Mutations in a nanobody designed against ribosomal protein uL29

The target is the bacterial large ribosomal subunit protein uL29.

Target sequence: MKAKEIRELSAEELEVKLVELKKDLFNLRLQHATNQLDNPTRIADVKRDIARVNTILRERQLAEKA

Starting nanobody sequence: QVQLVETGGGLVQPGGSLRLSCTASGFTGYVFRMRWVRQAPGKGLEWLSGIWVLTGVTTYADSVKGRFTISRDNAKNTLYLQMNSLQPDDTAVYFCAAKEYIVDSSTGRIRAVDYWGQGTQVTVSS

Folding the sequences together gives this model.
């Protein structure tokens, strides 16, 4: 997911996206541990997306009251 | 059904400390913001502090920065407010609030739902 696409999402959408990405990562790790993951680079890709979303979301949250 | 229950209020002398707790029960699968708000006698609601649950970001009103600390125990679904250096003008009912995001399965749109506790009384007096 590109940074441009992430910036188009609202803060609420980013929070939901972050939950979804963490769930995806958990499932990919489970597939990998059970030898069911065909493409291990998907784990790295999801980790990168989580980092990007988290960074943008934290910047917005620091500027706003919770 | 989500319920928020505040505890830990009471009477304390000026300069004293209290720790408030807010226990969520029922359901919190999508709760992404929690906050403390107070209402002094005859006054409106005053936001004090909030936490973004997923990222851990905390924010504080200038009036309580340095004296109050918000924290959360995810395992217990419990929000805390540590209040130090309390003064008489901190006397109020203290409310816990939470915001849940709900995704509409048919449209993909996100709606926000606010939940409030019933509050706990804090009185600072000699």
């Amino acid at each position: 997911m590109k940074a441009k696409e992430i910036r188009e999402l609202s803060a609420e959408e980013l929070e939901v996206k972050l939950v979804e990405l963490k769930k995806d990562l958990f499932n990919l790790r489970l597939q990998h541990a059970t030898n069911q993951l065909d493409n291990p680079t998907r784990i790295a890709d999801v980790k990168r997306d989580i980092a990007r979303v988290n960074t943008i979301l934290r910047e917005r949250q620091l500027a706003e009251k919770a | 059904q989500v319920q928020l229950v505040e505890t830990g209020g009471g009477l304390v002398q000026p300069g004293g400390s209290l720790r408030l707790s807010c226990t969520a029960s029922g359901f919190t699968g999508y709760v992404f913001r929690m906050r403390w708000v107070r209402q002094a006698p005859g006054k409106g609601l005053e936001w004090l502090s909030g936490i973004w649950v997923l990222t851990g970001v905390t924010t504080y009103a200038d009036s309580v920065k340095g004296r109050f600390t918000i924290s959360r125990d995810n395992a217990k679904n419990t929000l805390y407010l540590q209040m130090n250096s309390l003064q008489p003008d901190d006397t109020a009912v203290y409310f816990c609030a939470a915001k849940e995001y709900i995704v509409d399965s048919s449209t993909g749109r996100i709606r926000a739902v606010d939940y409030w506790g019933q509050g706990t009384q804090v009185t600072v007096s000699s």

All structures and outcomes described here are computational predictions, with no experimental measurement behind them.

The first candidate carries R35L in the nanobody's CDR1 (numbering is sequential along each chain). In the starting design, our initial reference, Arg35 hydrogen-bonds to the backbone of target Ala66. The mutation is predicted to impair binding. The complex cannot be modelled with confidence, possibly because leucine has no side-chain donor to supply that bond.

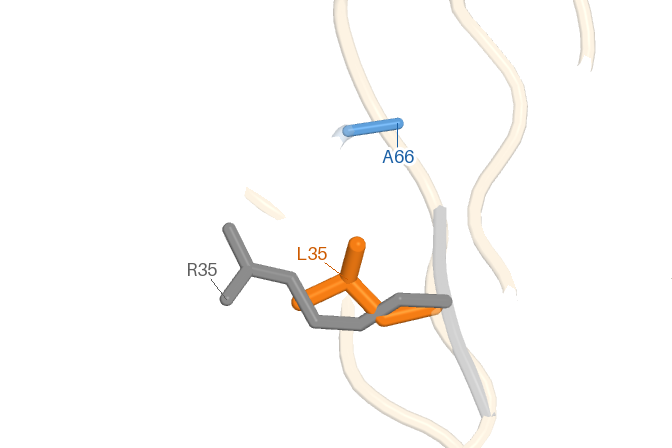
R35L is overlaid on the reference pose near target Ala66, with the old side chain in gray, the new one in orange and the target in blue. Dashes in these pictures mark polar contacts in a single prediction; a bond that most other predictions lack is treated as absent in the text.

R33G removes a nearby CDR1 side chain that rests against target Ala66. This is predicted to be deleterious. No reliable pose emerges, and either the lost packing or glycine's extra backbone freedom could be responsible.

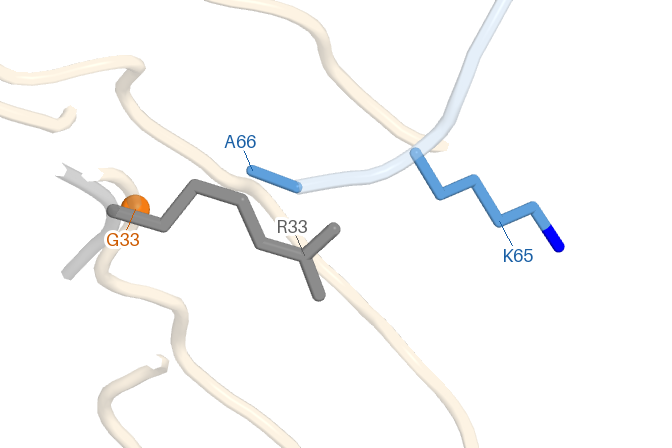
R33G is shown with target Lys65 and Ala66.

F32S, also in CDR1, replaces a phenylalanine lying against Glu15 and Val19 on a target helix. It is predicted to improve binding and becomes the reference. Ser32 hydrogen-bonds to Glu15, suggesting that this carboxylate is better served by a small polar partner than by a hydrophobic ring.

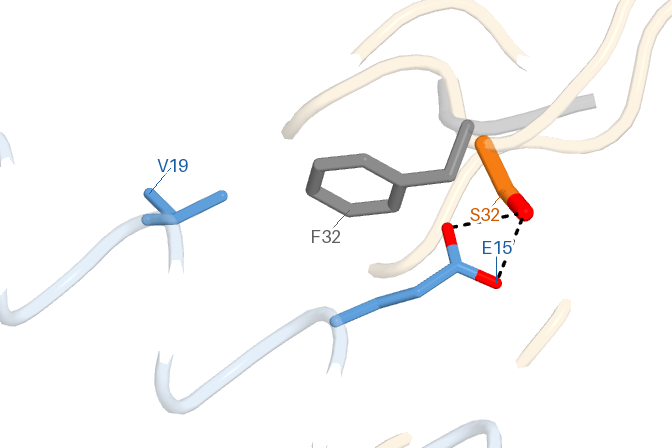
F32S is shown with target Glu15 and Val19.

In CDR2, W52V changes a tryptophan that spans target Glu15, Gln61, Glu64 and Ala66. The mutation is predicted to impair binding severely. The nanobody's placement becomes uncertain, and valine is probably too small to bridge these parts of the target.

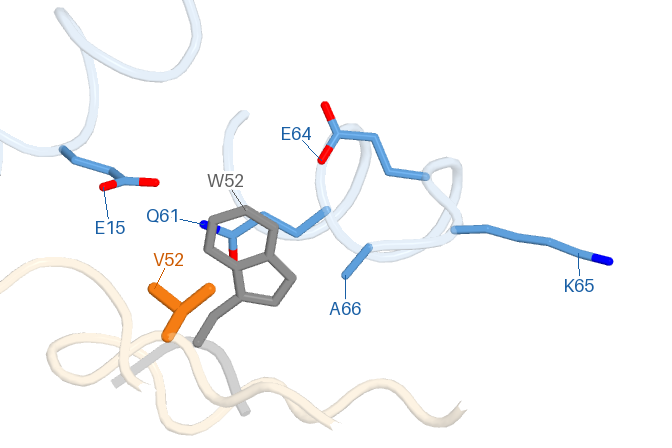
W52V is shown amid target Glu15, Gln61, Glu64, Lys65 and Ala66.

S32K puts a lysine in place of the serine that hydrogen-bonds to target Glu15. The change is predicted to be deleterious. Lys32 touches the glutamate without forming a hydrogen bond or salt bridge, so its charge appears poorly positioned to replace the serine's interaction.

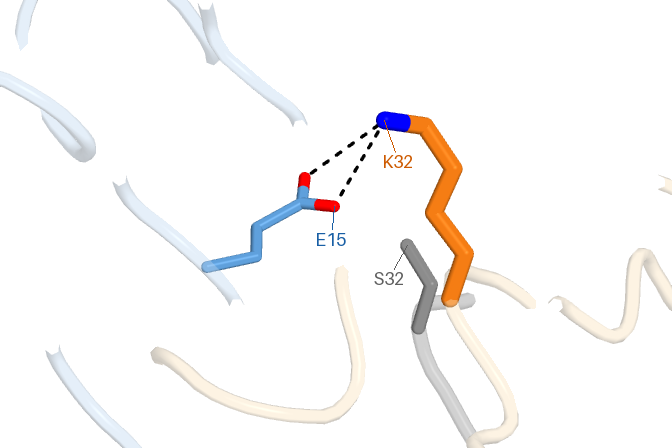
S32K is shown beside target Glu15.

V57E introduces an acid in CDR2, where valine nestles against the target's helical residues Arg58, Gln61 and Leu62. It is predicted to be strongly deleterious. There is no dependable pose to inspect, but burying a carboxylate near Leu62 may cost more than any attraction to Arg58 returns.

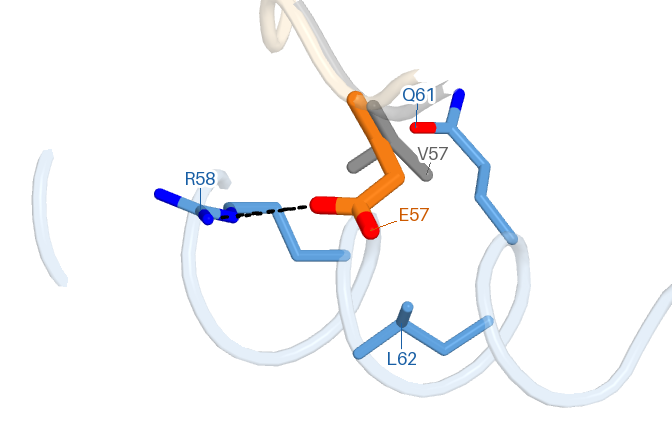
V57E is shown with target Arg58, Gln61 and Leu62.

S32H exchanges the hydroxyl bonded to target Glu15 for an imidazole ring. This is predicted to impair binding, and the model settles on no convincing arrangement. Histidine can donate hydrogen bonds too, so the likelier problem is size or geometry, consistent with phenylalanine and lysine also trailing serine.

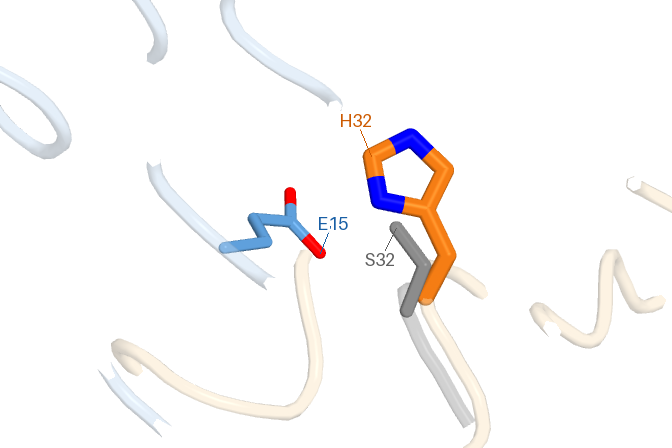
S32H is shown beside target Glu15.

With W52L, leucine replaces the tryptophan contacting target Glu15, Gln61, Glu64 and Ala66. The mutation is predicted to impair binding greatly. Although the pose is unreliable, the result suggests that hydrophobicity alone cannot substitute for the broad, flat indole.

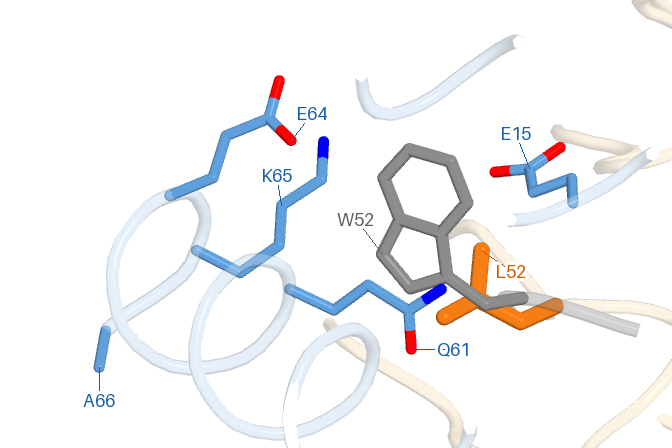
W52L is shown amid target Glu15, Gln61, Glu64, Lys65 and Ala66.

W52Q offers the same target patch a polar amide instead of the tryptophan. It is predicted to be highly deleterious, again without a trustworthy pose. Glutamine retains a hydrogen-bond donor but presumably provides too little packing surface.

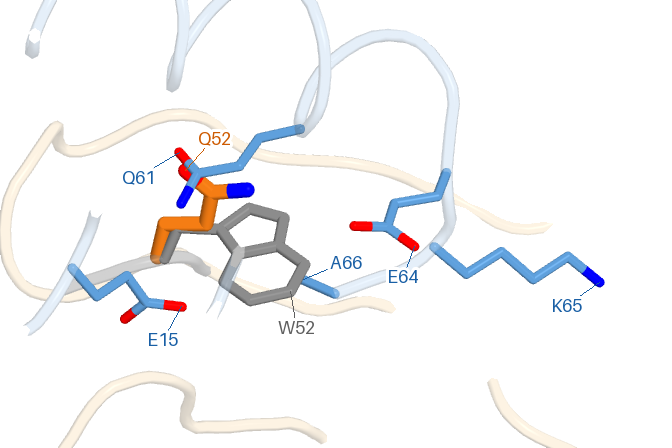
W52Q is overlaid on the reference pose with target Glu15, Gln61, Glu64, Lys65 and Ala66.

In CDR3, Y101L replaces a tyrosine that leans on target Glu12 and Glu15. The mutation is predicted to be beneficial and joins F32S in the reference. Leu101 keeps both contacts, while nanobody Lys99 now meets Glu12 and forms a salt bridge with it. The smaller side chain may give that charge pair room to form.

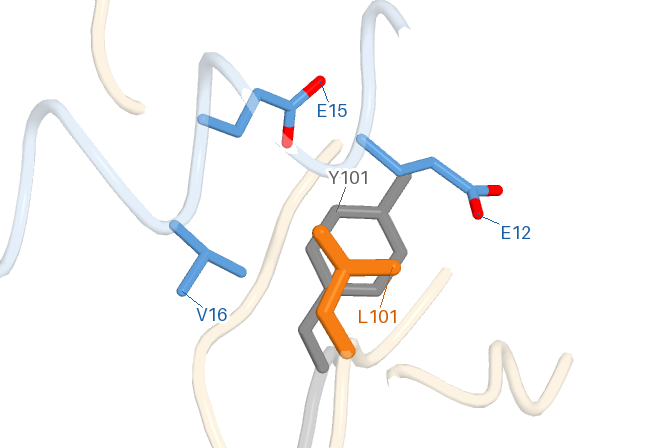
Y101L is shown with target Glu12, Glu15 and Val16.

L54Y changes a CDR2 leucine that touches target Glu15, Leu18 and Val19. It is predicted to improve binding and is carried into the reference. Tyr54 contacts only Val19, but nanobody Tyr30 gains packing against target Val16. The local contacts do not explain the gain, which might reflect a small shift in how the loops sit.

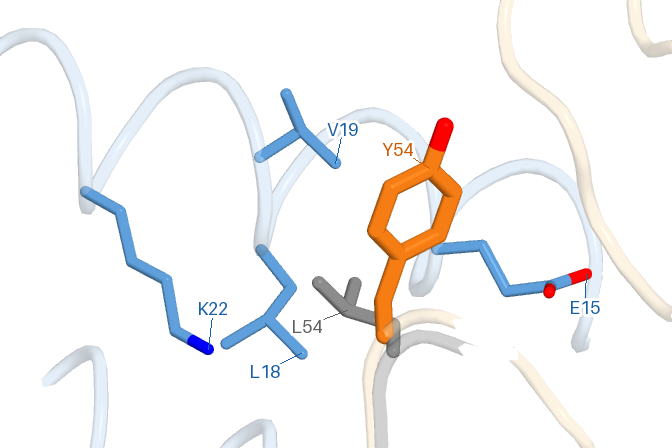
L54Y is shown with target Glu15, Leu18, Val19 and Lys22.

R33S shortens the CDR1 arginine lying against target Ala66. This is predicted to be neutral, and the reference keeps arginine. Ser33 still touches Ala66, although nanobody Thr59 loses its hydrogen bond to that residue's backbone. Taken with the glycine result, this suggests that having a side chain here matters more than having a charge.

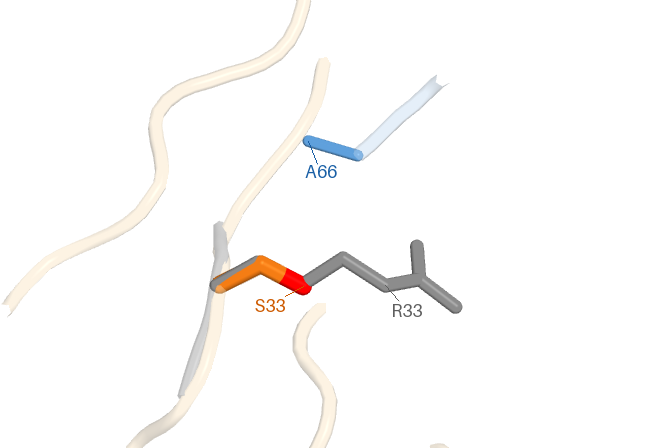
R33S is shown beside target Ala66.

Y30I replaces a CDR1 tyrosine that covers target Val16 and Val19 and hydrogen-bonds to Glu20. It is predicted to leave binding about the same and is not retained. Ile30 reaches both valines without the polar bond, so nonpolar packing may be this position's main contribution.

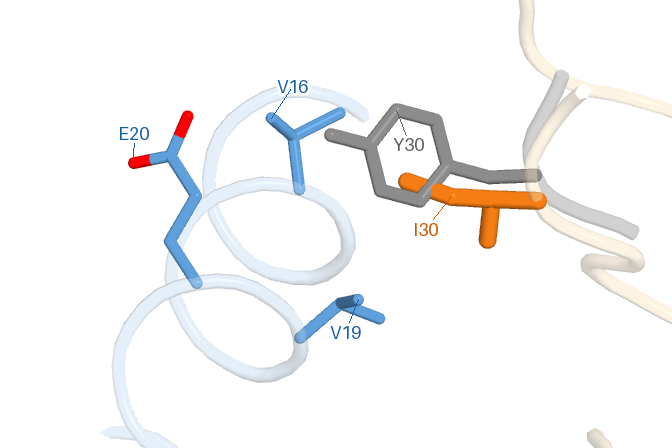
Y30I is shown with target Val16, Val19 and Glu20.

W52M substitutes methionine for the tryptophan, which in the current reference contacts target Gln61, Glu64 and Ala66. The change is predicted to be strongly deleterious. Met52 reaches Gln61 and Ala66 but misses Glu64. Like valine, leucine and glutamine, it probably lacks the area and rigidity this site calls for.

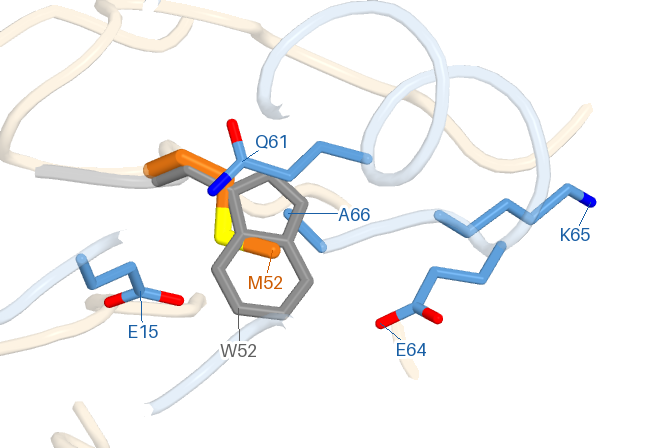
W52M is shown amid target Glu15, Gln61, Glu64, Lys65 and Ala66.

Y54Q swaps the CDR2 ring resting on target Val19 for an amide. The mutation is predicted to be neutral, so tyrosine stays. Gln54 preserves the Val19 contact and adds hydrogen bonding to target Lys22, including through backbone. Both tyrosine and glutamine have polar tips, which may suit this spot better than wholly nonpolar leucine.

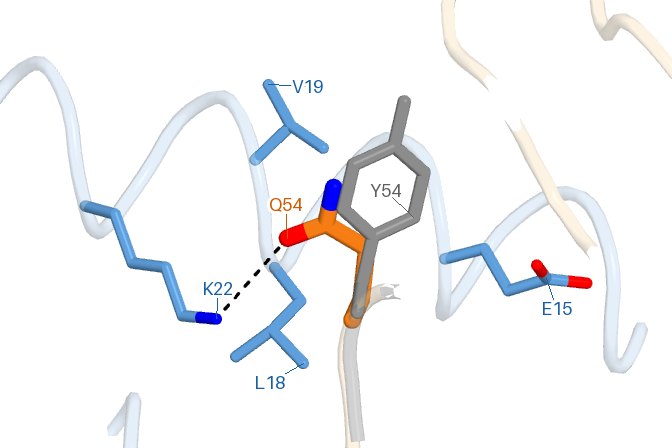
Y54Q is shown with target Glu15, Leu18, Val19 and Lys22.

K99R alters the CDR3 lysine that lies against target Glu12 in a salt bridge. It is predicted to have little effect on binding and is not adopted. Arg99 only grazes Glu12, which suggests that the bridge is dispensable and cautions against crediting it for the gain from Y101L.

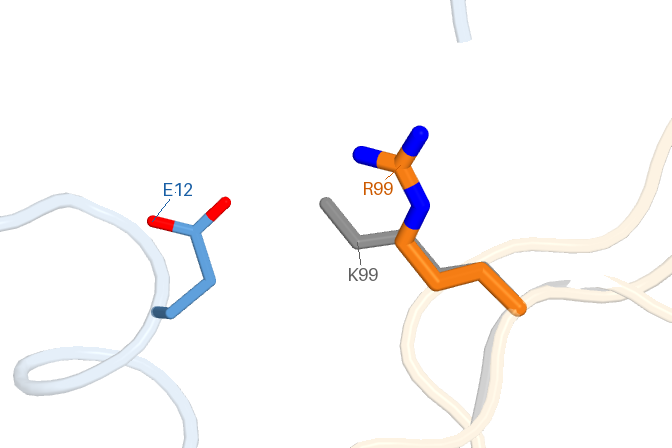
K99R is shown beside target Glu12.

T59V replaces a CDR2 threonine that hydrogen-bonds to the backbone of target Ala66. This is predicted to be neutral, leaving the reference unchanged. The similarly shaped valine sits against target Lys65 and Ala66, and that packing may offset the missing bond.

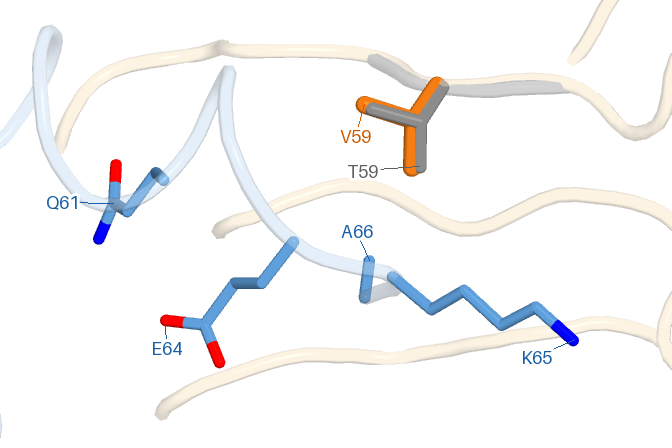
T59V is shown with target Gln61, Glu64, Lys65 and Ala66.

R35I changes the CDR1 arginine that now both touches target Ala66 and hydrogen-bonds to its backbone. It is predicted to impair binding. Ile35 keeps the packing but loses the bond, which, together with the leucine result, points to a need for a donor here.

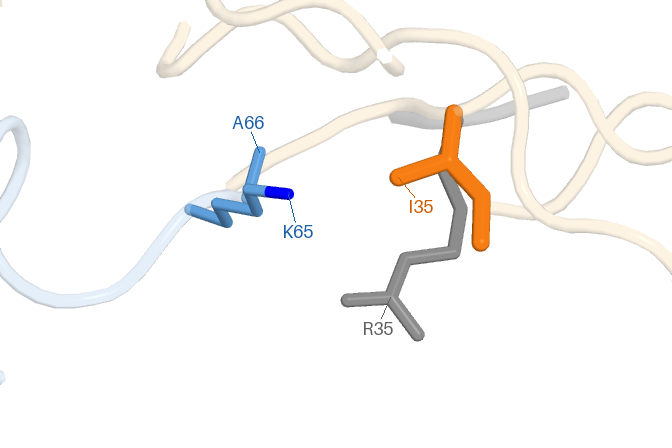
R35I is shown with target Lys65 and Ala66.

The best design overall combines F32S, Y101L and L54Y. It is predicted to bind much better than the starting nanobody, with moderate confidence in the modelled interface.

Final nanobody sequence: QVQLVETGGGLVQPGGSLRLSCTASGFTGYVSRMRWVRQAPGKGLEWLSGIWVYTGVTTYADSVKGRFTISRDNAKNTLYLQMNSLQPDDTAVYFCAAKELIVDSSTGRIRAVDYWGQGTQVTVSS

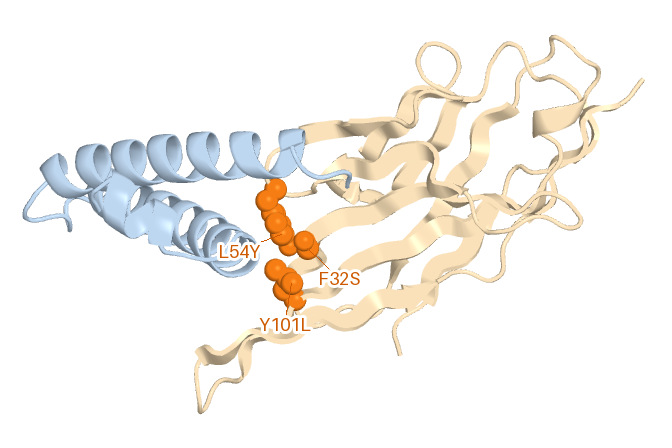
The final complex is shown with the target in pale blue, the nanobody in pale orange and the side chains that differ from the start as orange spheres.

The predictions favor a binder that covers both the target's helical face from Glu12 to Glu20 and its end segment from Leu57 to Ala66. Against the end segment, the most sensitive nanobody positions tested are 52, which favors tryptophan's broad ring, and 57, where compact, nonpolar valine far outperforms glutamate. Arg35 supplies a seemingly important hydrogen bond to the target's Ala66 backbone. Nanobody Trp47 and Thr55 also pack and hydrogen-bond along this segment, while Val103 and Ile110 lie on the helical face, but none of these was varied.

Along that face, the models prefer a small hydrogen-bonding serine at nanobody position 32, leucine over tyrosine at 101, and a polar-tipped tyrosine or glutamine at 54. Elsewhere in the nanobody they accept tyrosine or isoleucine at 30, arginine or serine at 33, threonine or valine at 59, and lysine or arginine at 99. They argue against shrinking Trp52, placing an acid at 57, making 35 aliphatic, reducing 33 to glycine, or putting a large side chain at 32, even one whose charge complements the target.